Student: The target is acyl carrier protein from Mycoplasmopsis pullorum: MNIKNEVLTKLQKISKKTVHENDQLKELNLDSLDIAELIVDIEQKYNVRVSDDELNQLKLVSDVVDLFEKLVSKK

The starting nanobody is: QVQLVESGGGSVQAGGSLRLSCAASGKDISIFNSGWFRQAPGKEREGVAALSSRSGSTYYADSVKGRFTVSLDNAKNTVYLQMNSLKPEDTALYYCAAWFLGSDNVFDLDSIDYWGQGTQVTVSA

The predicted pose of the binder on its target:
């Protein structure tokens, strides 16, 4: 399973534009609820849990990809 | 879309108590971090109390520690602020807030995703 493609695909669907790994999450003009649902959907699919500290450090699209790749690989 | 509606504000004498309520609609507020901010006339909005949804931890401004308690009732989708031992310095417009992506500063205004309309608290000497 390719976490990177899944994150990028979900973000592009929500934002309705091309998304790159080095884009800032704040600059994608996403509703915070859309981001929340994306994170929760991935957590449920892979049965992993993102902590508050981990959420607070997410700034770039790549941060989300890297975090979930790490969480899923350690599960 | 999340909507936040505060209630419970009013006037009280110093030493009194008030309980503010923040009814959330649209989605479960428990998905978000939530909390309370306040703004006195001529001053900047400041953090008062916050509740982390994922850890359950609570955070308070030094000026209100021991006097205020933030809590969440999931069944009612409502965040509360219990204010005891009120002081004239607590007089302000109190805002409910919710956010998903935070920062190292739990009271970072730039991180707030949703604001309520505010409810006035006035504490007389």
């Amino acid at each position: 399973m390719n976490i990177k493609n899944e994150v990028l695909t979900k973000l592009q669907k929500i934002s309705k534009k091309t998304v790159h790994e080095n884009d800032q999450l704040k600059e994608l003009n996403l509703d915070s609820l859309d981001i929340a649902e994306l994170i929760v959907d991935i957590e449920q699919k892979y049965n992993v849990r993102v902590s508050d500290d981990e959420l607070n450090q997410l700034k770039l699209v790549s941060d989300v990809v890297d975090l979930f790749e790490k969480l899923v690989s350690k599960k | 879309q999340v909507q936040l509606v505060e209630s419970g504000g009013g006037s009280v004498q110093a030493g009194g108590s008030l309980r503010l309520s923040c009814a959330a609609s649209g989605k479960d507020i428990s998905i978000f971090n939530s909390g309370w901010f306040r703004q006195a006339p001529g001053k900047e909005r400041e953090g008062v109390a916050a509740l982390s949804s994922r850890s359950g931890s609570t955070y308070y401004a030094d000026s209100v520690k021991g006097r205020f308690t933030v809590s969440l009732d999931n069944a009612k989708n409502t965040v509360y602020l219990q204010m005891n031992s009120l002081k004239p310095e607590d007089t302000a417009l109190y805002y409910c807030a919710a956010w998903f992506l935070g920062s190292d500063n739990v009271f970072d205004l730039d991180s707030i995703d949703y604001w309520g309309q505010g409810t006035q608290v006035t504490v007389s000497a």

Tutor: Every structure and outcome here is a computational prediction, not an experimental measurement.

Student: Numbering the nanobody sequentially, what does F100→M in CDR3 do?

Tutor: F100 rests against the target's I35, A36, I39 and L55. The edit is predicted to destabilize the complex greatly, and no reliable pose emerges. Flexible methionine probably cannot cover this hydrophobic patch as a flat ring does.

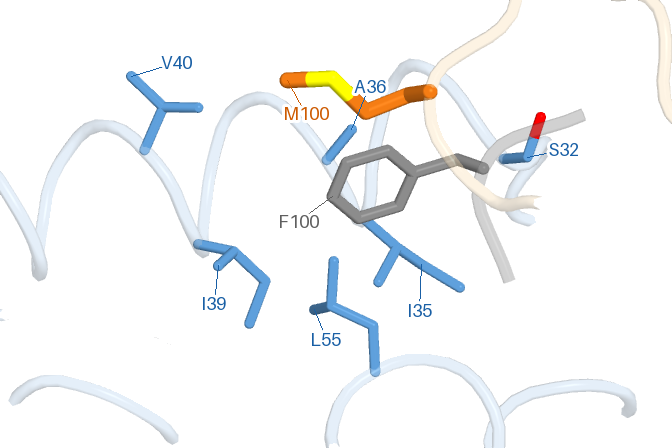
F100→M near the target's I35, A36, I39 and L55, with the old side chain gray, the new one orange and target residues blue. Throughout, dashed lines are the polar contacts of just the one model drawn; the description keeps to bonds found in a majority of the models.

Student: What about I31→L in CDR1?

Tutor: I31 only grazes the target's A36. Predicted affinity increases, so this mutant becomes the working design. Leucine brushes the target's L33 and V40 instead. Its shape may fit better, though such light contacts explain little.

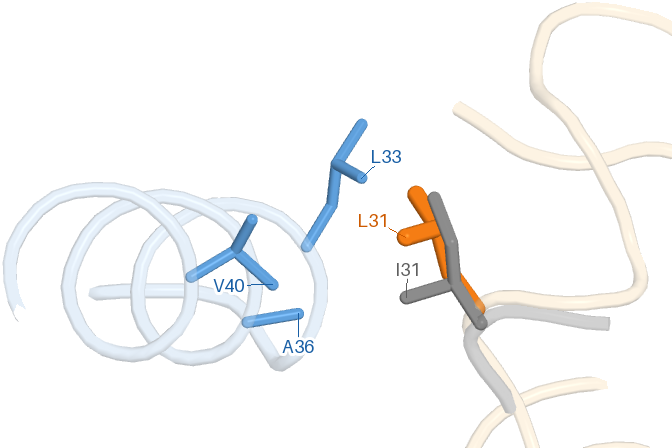
I31→L with the target's L33, A36 and V40.

Student: And Y114→E in CDR3?

Tutor: Y114 lightly touches the target's D31, S32 and L33. This mutant is predicted to bind more weakly and has no dependable pose. Losing the ring and placing a negative charge near that aspartate could both hurt.

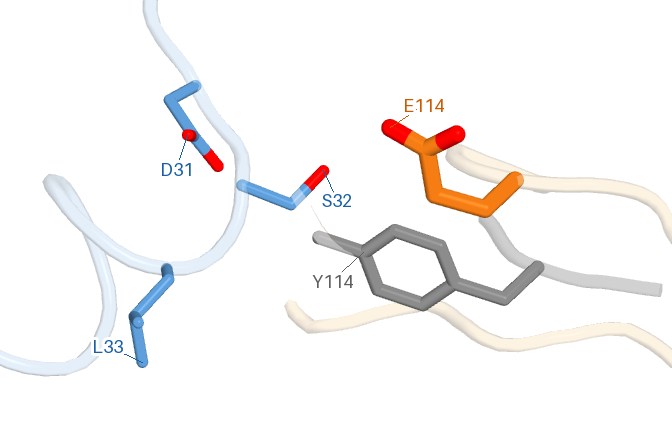
Y114→E with the target's D31, S32 and L33.

Student: How does L101→D in CDR3 fare?

Tutor: L101 lies against the target's I35 and L55. The predicted loss is large, leaving the binding mode uncertain. Aspartate would likely give up water on this nonpolar surface without finding a compensating partner.

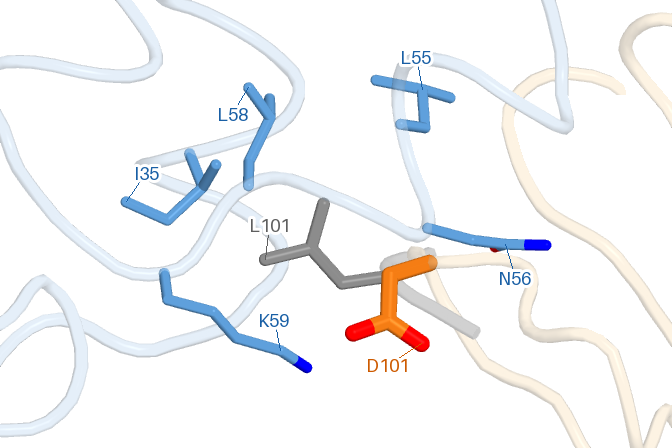
L101→D overlaid on the earlier pose, with the target's I35, L55 and L58.

Student: What happens with S52→K in CDR2?

Tutor: The binder's S52 hydrogen-bonds to the target's D52. Predicted affinity increases sharply, and the edit joins the working design. Lysine packs against D52 without a salt bridge. Elsewhere, the binder gains hydrogen bonds from the S55 backbone to D52 and from D104 to the target's Q57, and its L101 reaches the target's L58, while its Q1 and G102 lose hydrogen bonds. The benefit may come from this wider resettling.

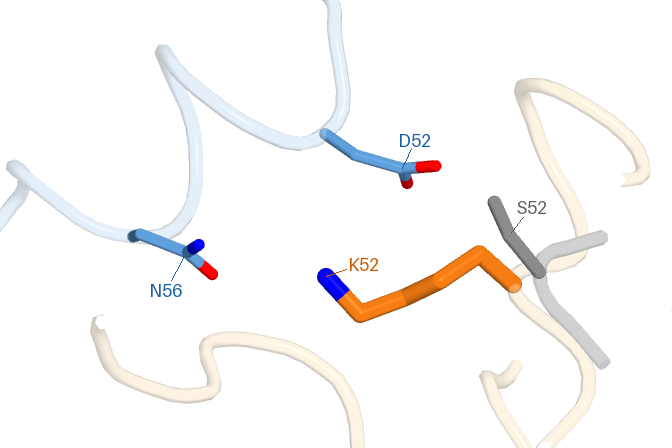
S52→K with the target's D52 and N56.

Student: And S55→T in the same loop?

Tutor: The binder's S55 hydrogen-bonds to the target's D52 through both backbone and side chain. The mutant is predicted to bind much more weakly. Threonine hardly touches D52, and the binder's D104 loses its bond to the target's Q57. The extra methyl may crowd the loop out of position.

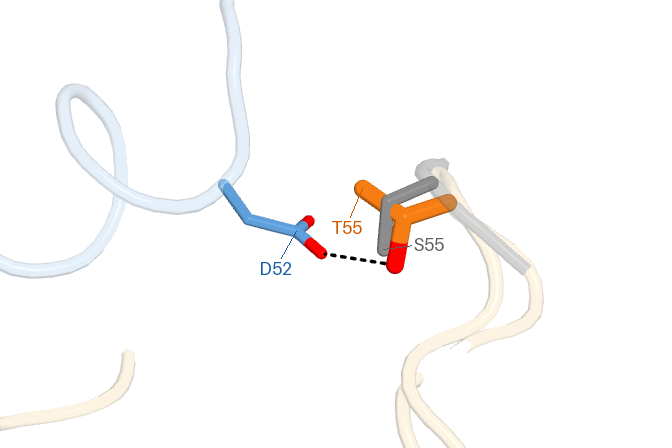
S55→T with the target's D52.

Student: What does F100→Y do?

Tutor: F100 still covers the target's I35, A36, I39 and L55. Predicted affinity decreases steeply. Tyrosine touches the same residues, but the binder's S103 and D104 lose hydrogen bonds to the target's N56 and Q57. The hydroxyl may be awkward to accommodate in this hydrophobic site, shifting CDR3.

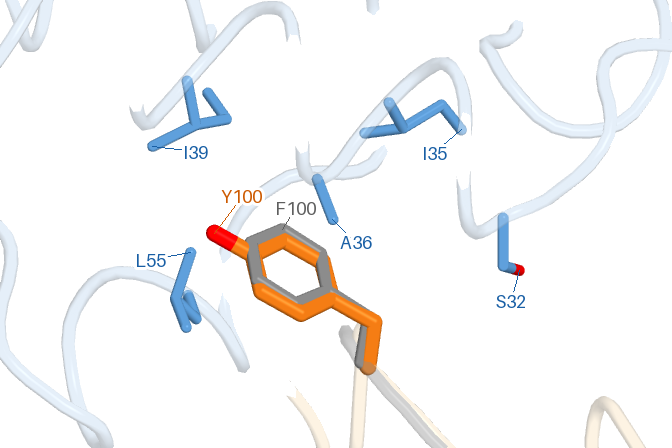
F100→Y with the target's I35, A36, I39 and L55.

Student: What about D28→T in CDR1?

Tutor: D28 makes no lasting contact with the target. The edit is predicted to stabilize the complex and enters the working design. Threonine packs against the target's L33, taking over from the binder's K27. A neutral side chain with a methyl plausibly suits that leucine better than a carboxylate.

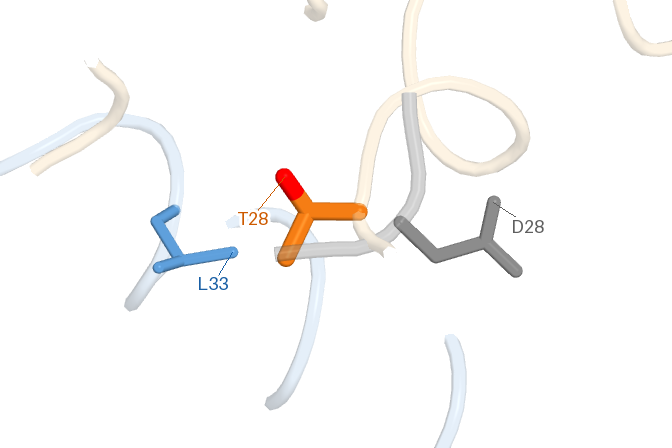
D28→T with the target's L33.

Student: How does L101→W turn out?

Tutor: L101 now sits against the target's I35 and L58. There is a large predicted loss. Tryptophan keeps both contacts, but the binder's S55 and S103 lose their hydrogen bonds to the target's D52 and N56, although its G102 picks up N56. The bulky ring probably displaces the surrounding loops.

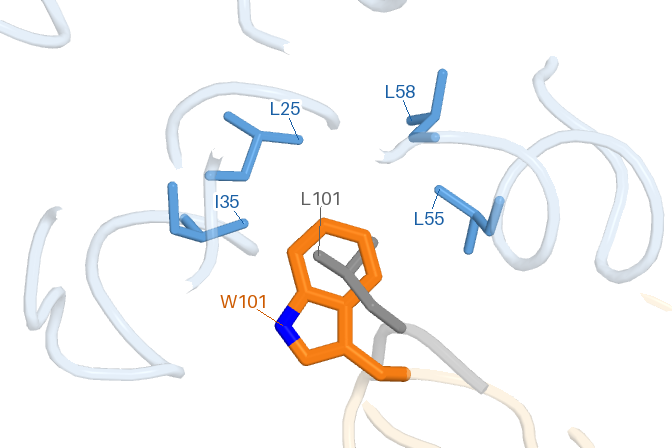
L101→W with the target's L25, I35, L55 and L58.

Student: And L101→Y?

Tutor: This replaces the same leucine against the target's I35 and L58, and is predicted to destabilize the complex severely. Tyrosine packs on the target's L55 instead, while the binder's K52 and S55 backbone lose contact with the target's D52. A rigid ring again seems to fit poorly.

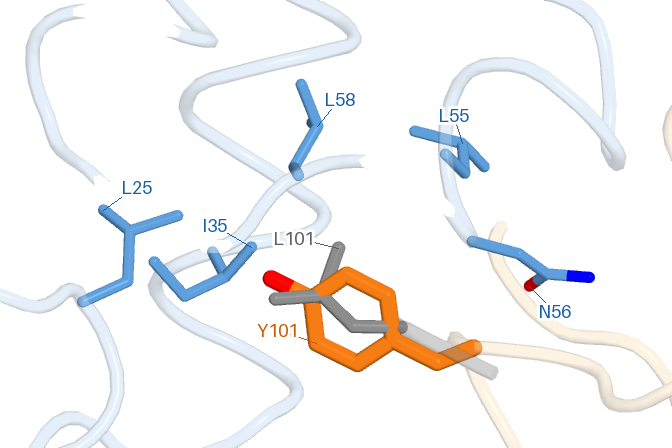
L101→Y with the target's I35, L55 and L58.

Student: What does K52→V change?

Tutor: K52 leans on the target's D52. Predicted affinity is essentially unchanged, so the working design keeps lysine. Valine also packs on D52, suggesting that positive charge is unnecessary. The binder's S55 loses both hydrogen bonds to D52, but its N33 gains one, which may compensate.

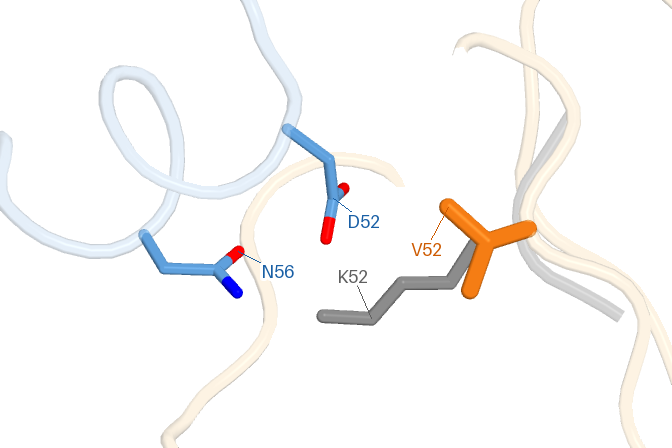
K52→V with the target's D52 and N56.

Student: What about Y114→R?

Tutor: Y114 now hydrogen-bonds to the target's D31 and to the backbone of S32 and L33, and packs on S32. The mutant is predicted to bind far more weakly. Arginine forms a salt bridge with D31 but gives up the other contacts, and the binder's Q1 loses its bond to D31. One ion pair apparently cannot replace that network.

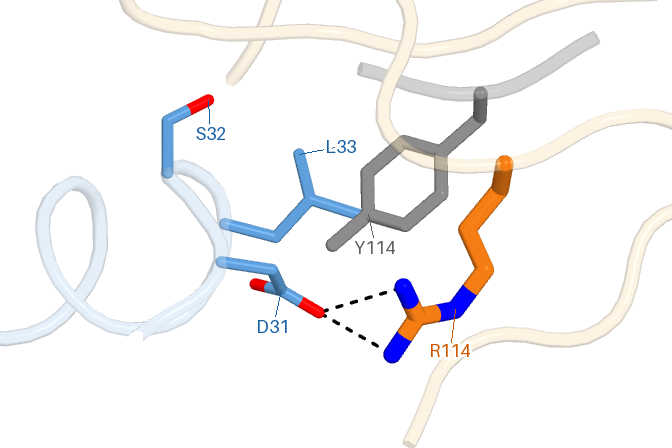
Y114→R with the target's D31, S32 and L33.

Student: And S103→G in CDR3?

Tutor: The S103 backbone hydrogen-bonds to the target's N56. The edit brings a predicted loss. Glycine keeps the bond, while the binder's L101 shifts from the target's L58 to L55. Added loop flexibility may be the cost, but the contacts do not settle it.

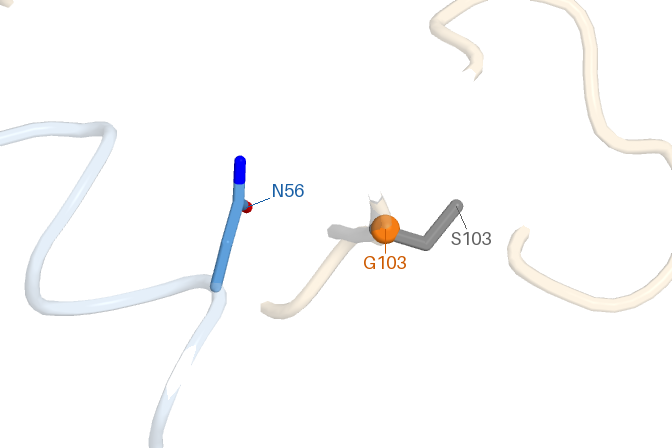
S103→G with the target's N56.

Student: How does L101→T do?

Tutor: It removes the leucine touching the target's I35 and L58. Predicted affinity decreases greatly, with no trustworthy pose. Threonine is probably too short and polar. Together with the other replacements, this suggests the site needs both leucine's shape and its hydrophobicity.

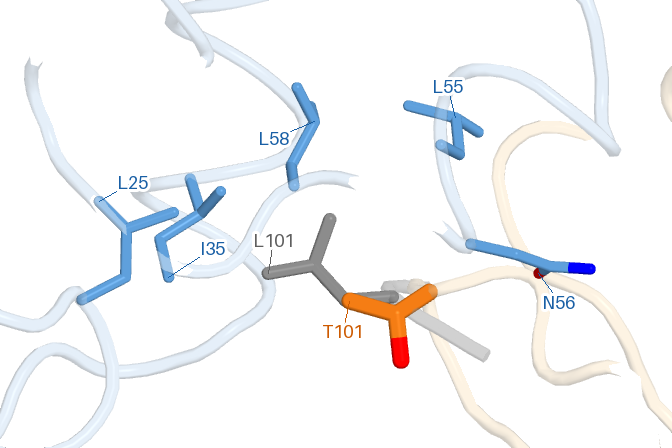
L101→T overlaid on the earlier pose, with the target's I35, L55 and L58.

Student: What happens with F32→D in CDR1?

Tutor: The binder's F32 packs against the target's S32 and L33. The edit is predicted to destabilize the complex strongly, and no clear pose forms. A small carboxylate is likely a poor cover for that leucine.

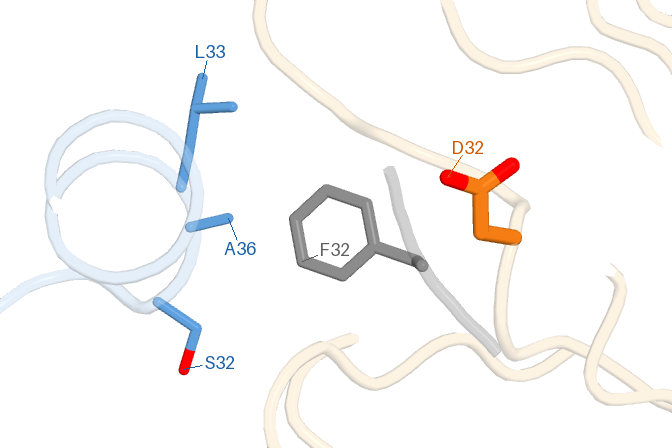
F32→D overlaid on the earlier pose, with the target's S32, L33 and A36.

Student: And F32→K?

Tutor: The same ring against the target's S32 and L33 is replaced, with another large predicted loss and no reliable pose. Since both charges fare badly, the trouble probably lies in losing the broad nonpolar face.

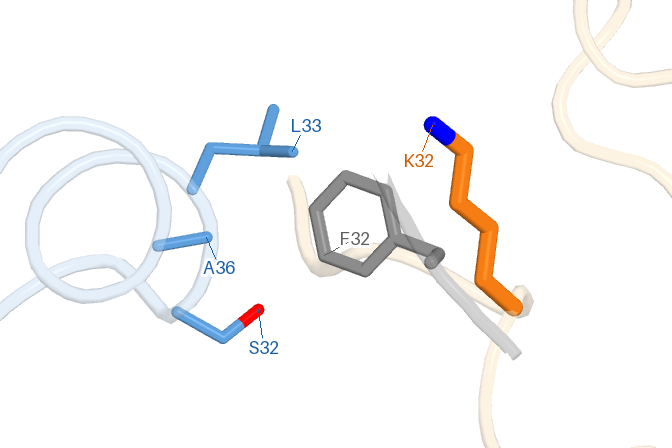
F32→K with the target's S32, L33 and A36.

Student: What about F32→I?

Tutor: Here an aliphatic side chain replaces the ring on the target's S32 and L33. This mutant is predicted to bind much more weakly. Isoleucine keeps only the L33 contact, and the binder's Y114 loses its bond to the L33 backbone. Hydrophobicity alone seems insufficient, and the ring may also support its neighbors.

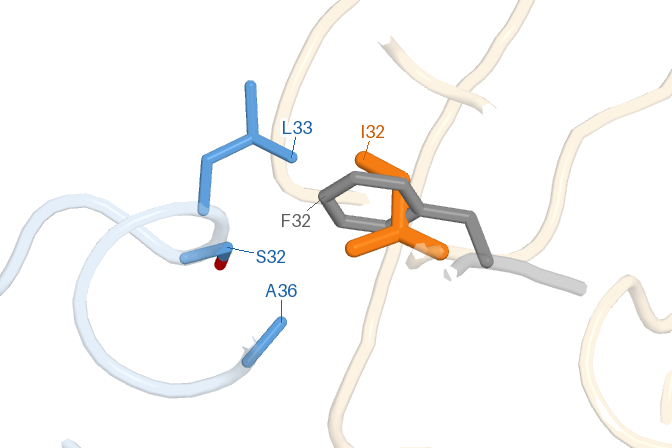
F32→I with the target's S32, L33 and A36.

Student: And Y114→L?

Tutor: Y114 holds the target's D31, S32 and L33 through hydrogen bonds and packing. Predicted affinity decreases sharply. Leucine only skims S32, and the binder's Q1 loses its bond to D31. The site probably needs tyrosine's reach and hydroxyl together.

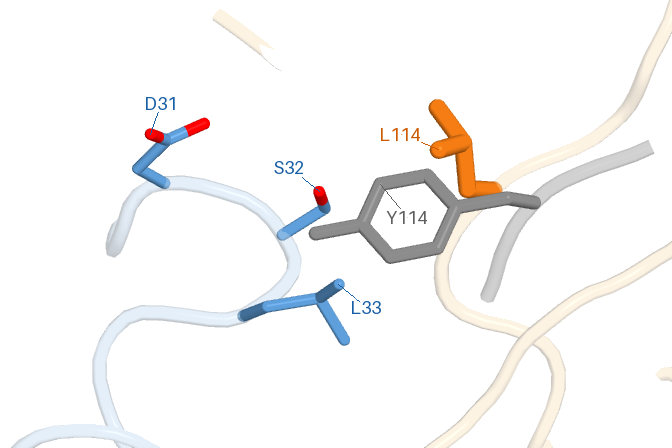
Y114→L with the target's D31, S32 and L33.

Student: Which design is best overall?

Tutor: The working design with I31→L, S52→K and D28→T, which is predicted to bind far more tightly than the start and has a confidently modelled interface: QVQLVESGGGSVQAGGSLRLSCAASGKTISLFNSGWFRQAPGKEREGVAALKSRSGSTYYADSVKGRFTVSLDNAKNTVYLQMNSLKPEDTALYYCAAWFLGSDNVFDLDSIDYWGQGTQVTVSA

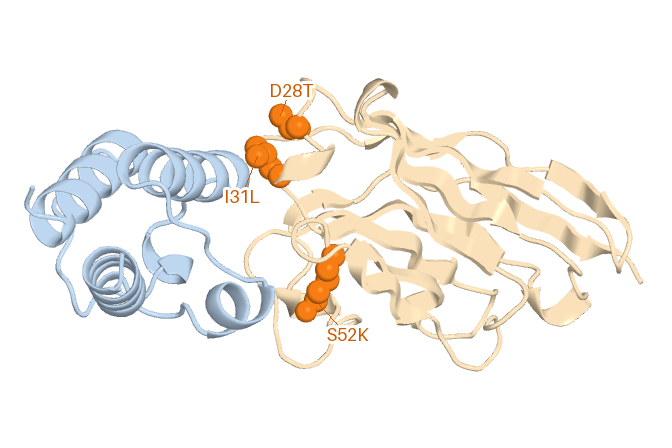
The final complex, with the target pale blue, the binder pale orange and side chains that differ from the start as orange spheres.

Student: What does this target want from a binder?

Tutor: The predictions favor closely fitted nonpolar side chains bordered by hydrogen bonds. The binder's F100 covers the target's I35, A36, I39 and L55, and its L101 meets I35 and L58. The target's L33 is best served by phenylalanine at binder position 32 and threonine at 28, with leucine favored nearby at 31. The binder's Y114 and D113 hydrogen-bond to the target's stretch from D31 to L33.

Around the target's D52, the predictions favor lysine or valine at binder position 52 and serine at 55. Serine is also preferred to glycine at binder position 103. The binder's R54 forms a salt bridge with the target's E43, though no edit tests it.

Avoid charges on the hydrophobic patches, rings at binder position 101, and trading Y114's hydrogen bonds for a salt bridge. Even one added hydroxyl at 100 or methyl at 55 brings a large predicted loss.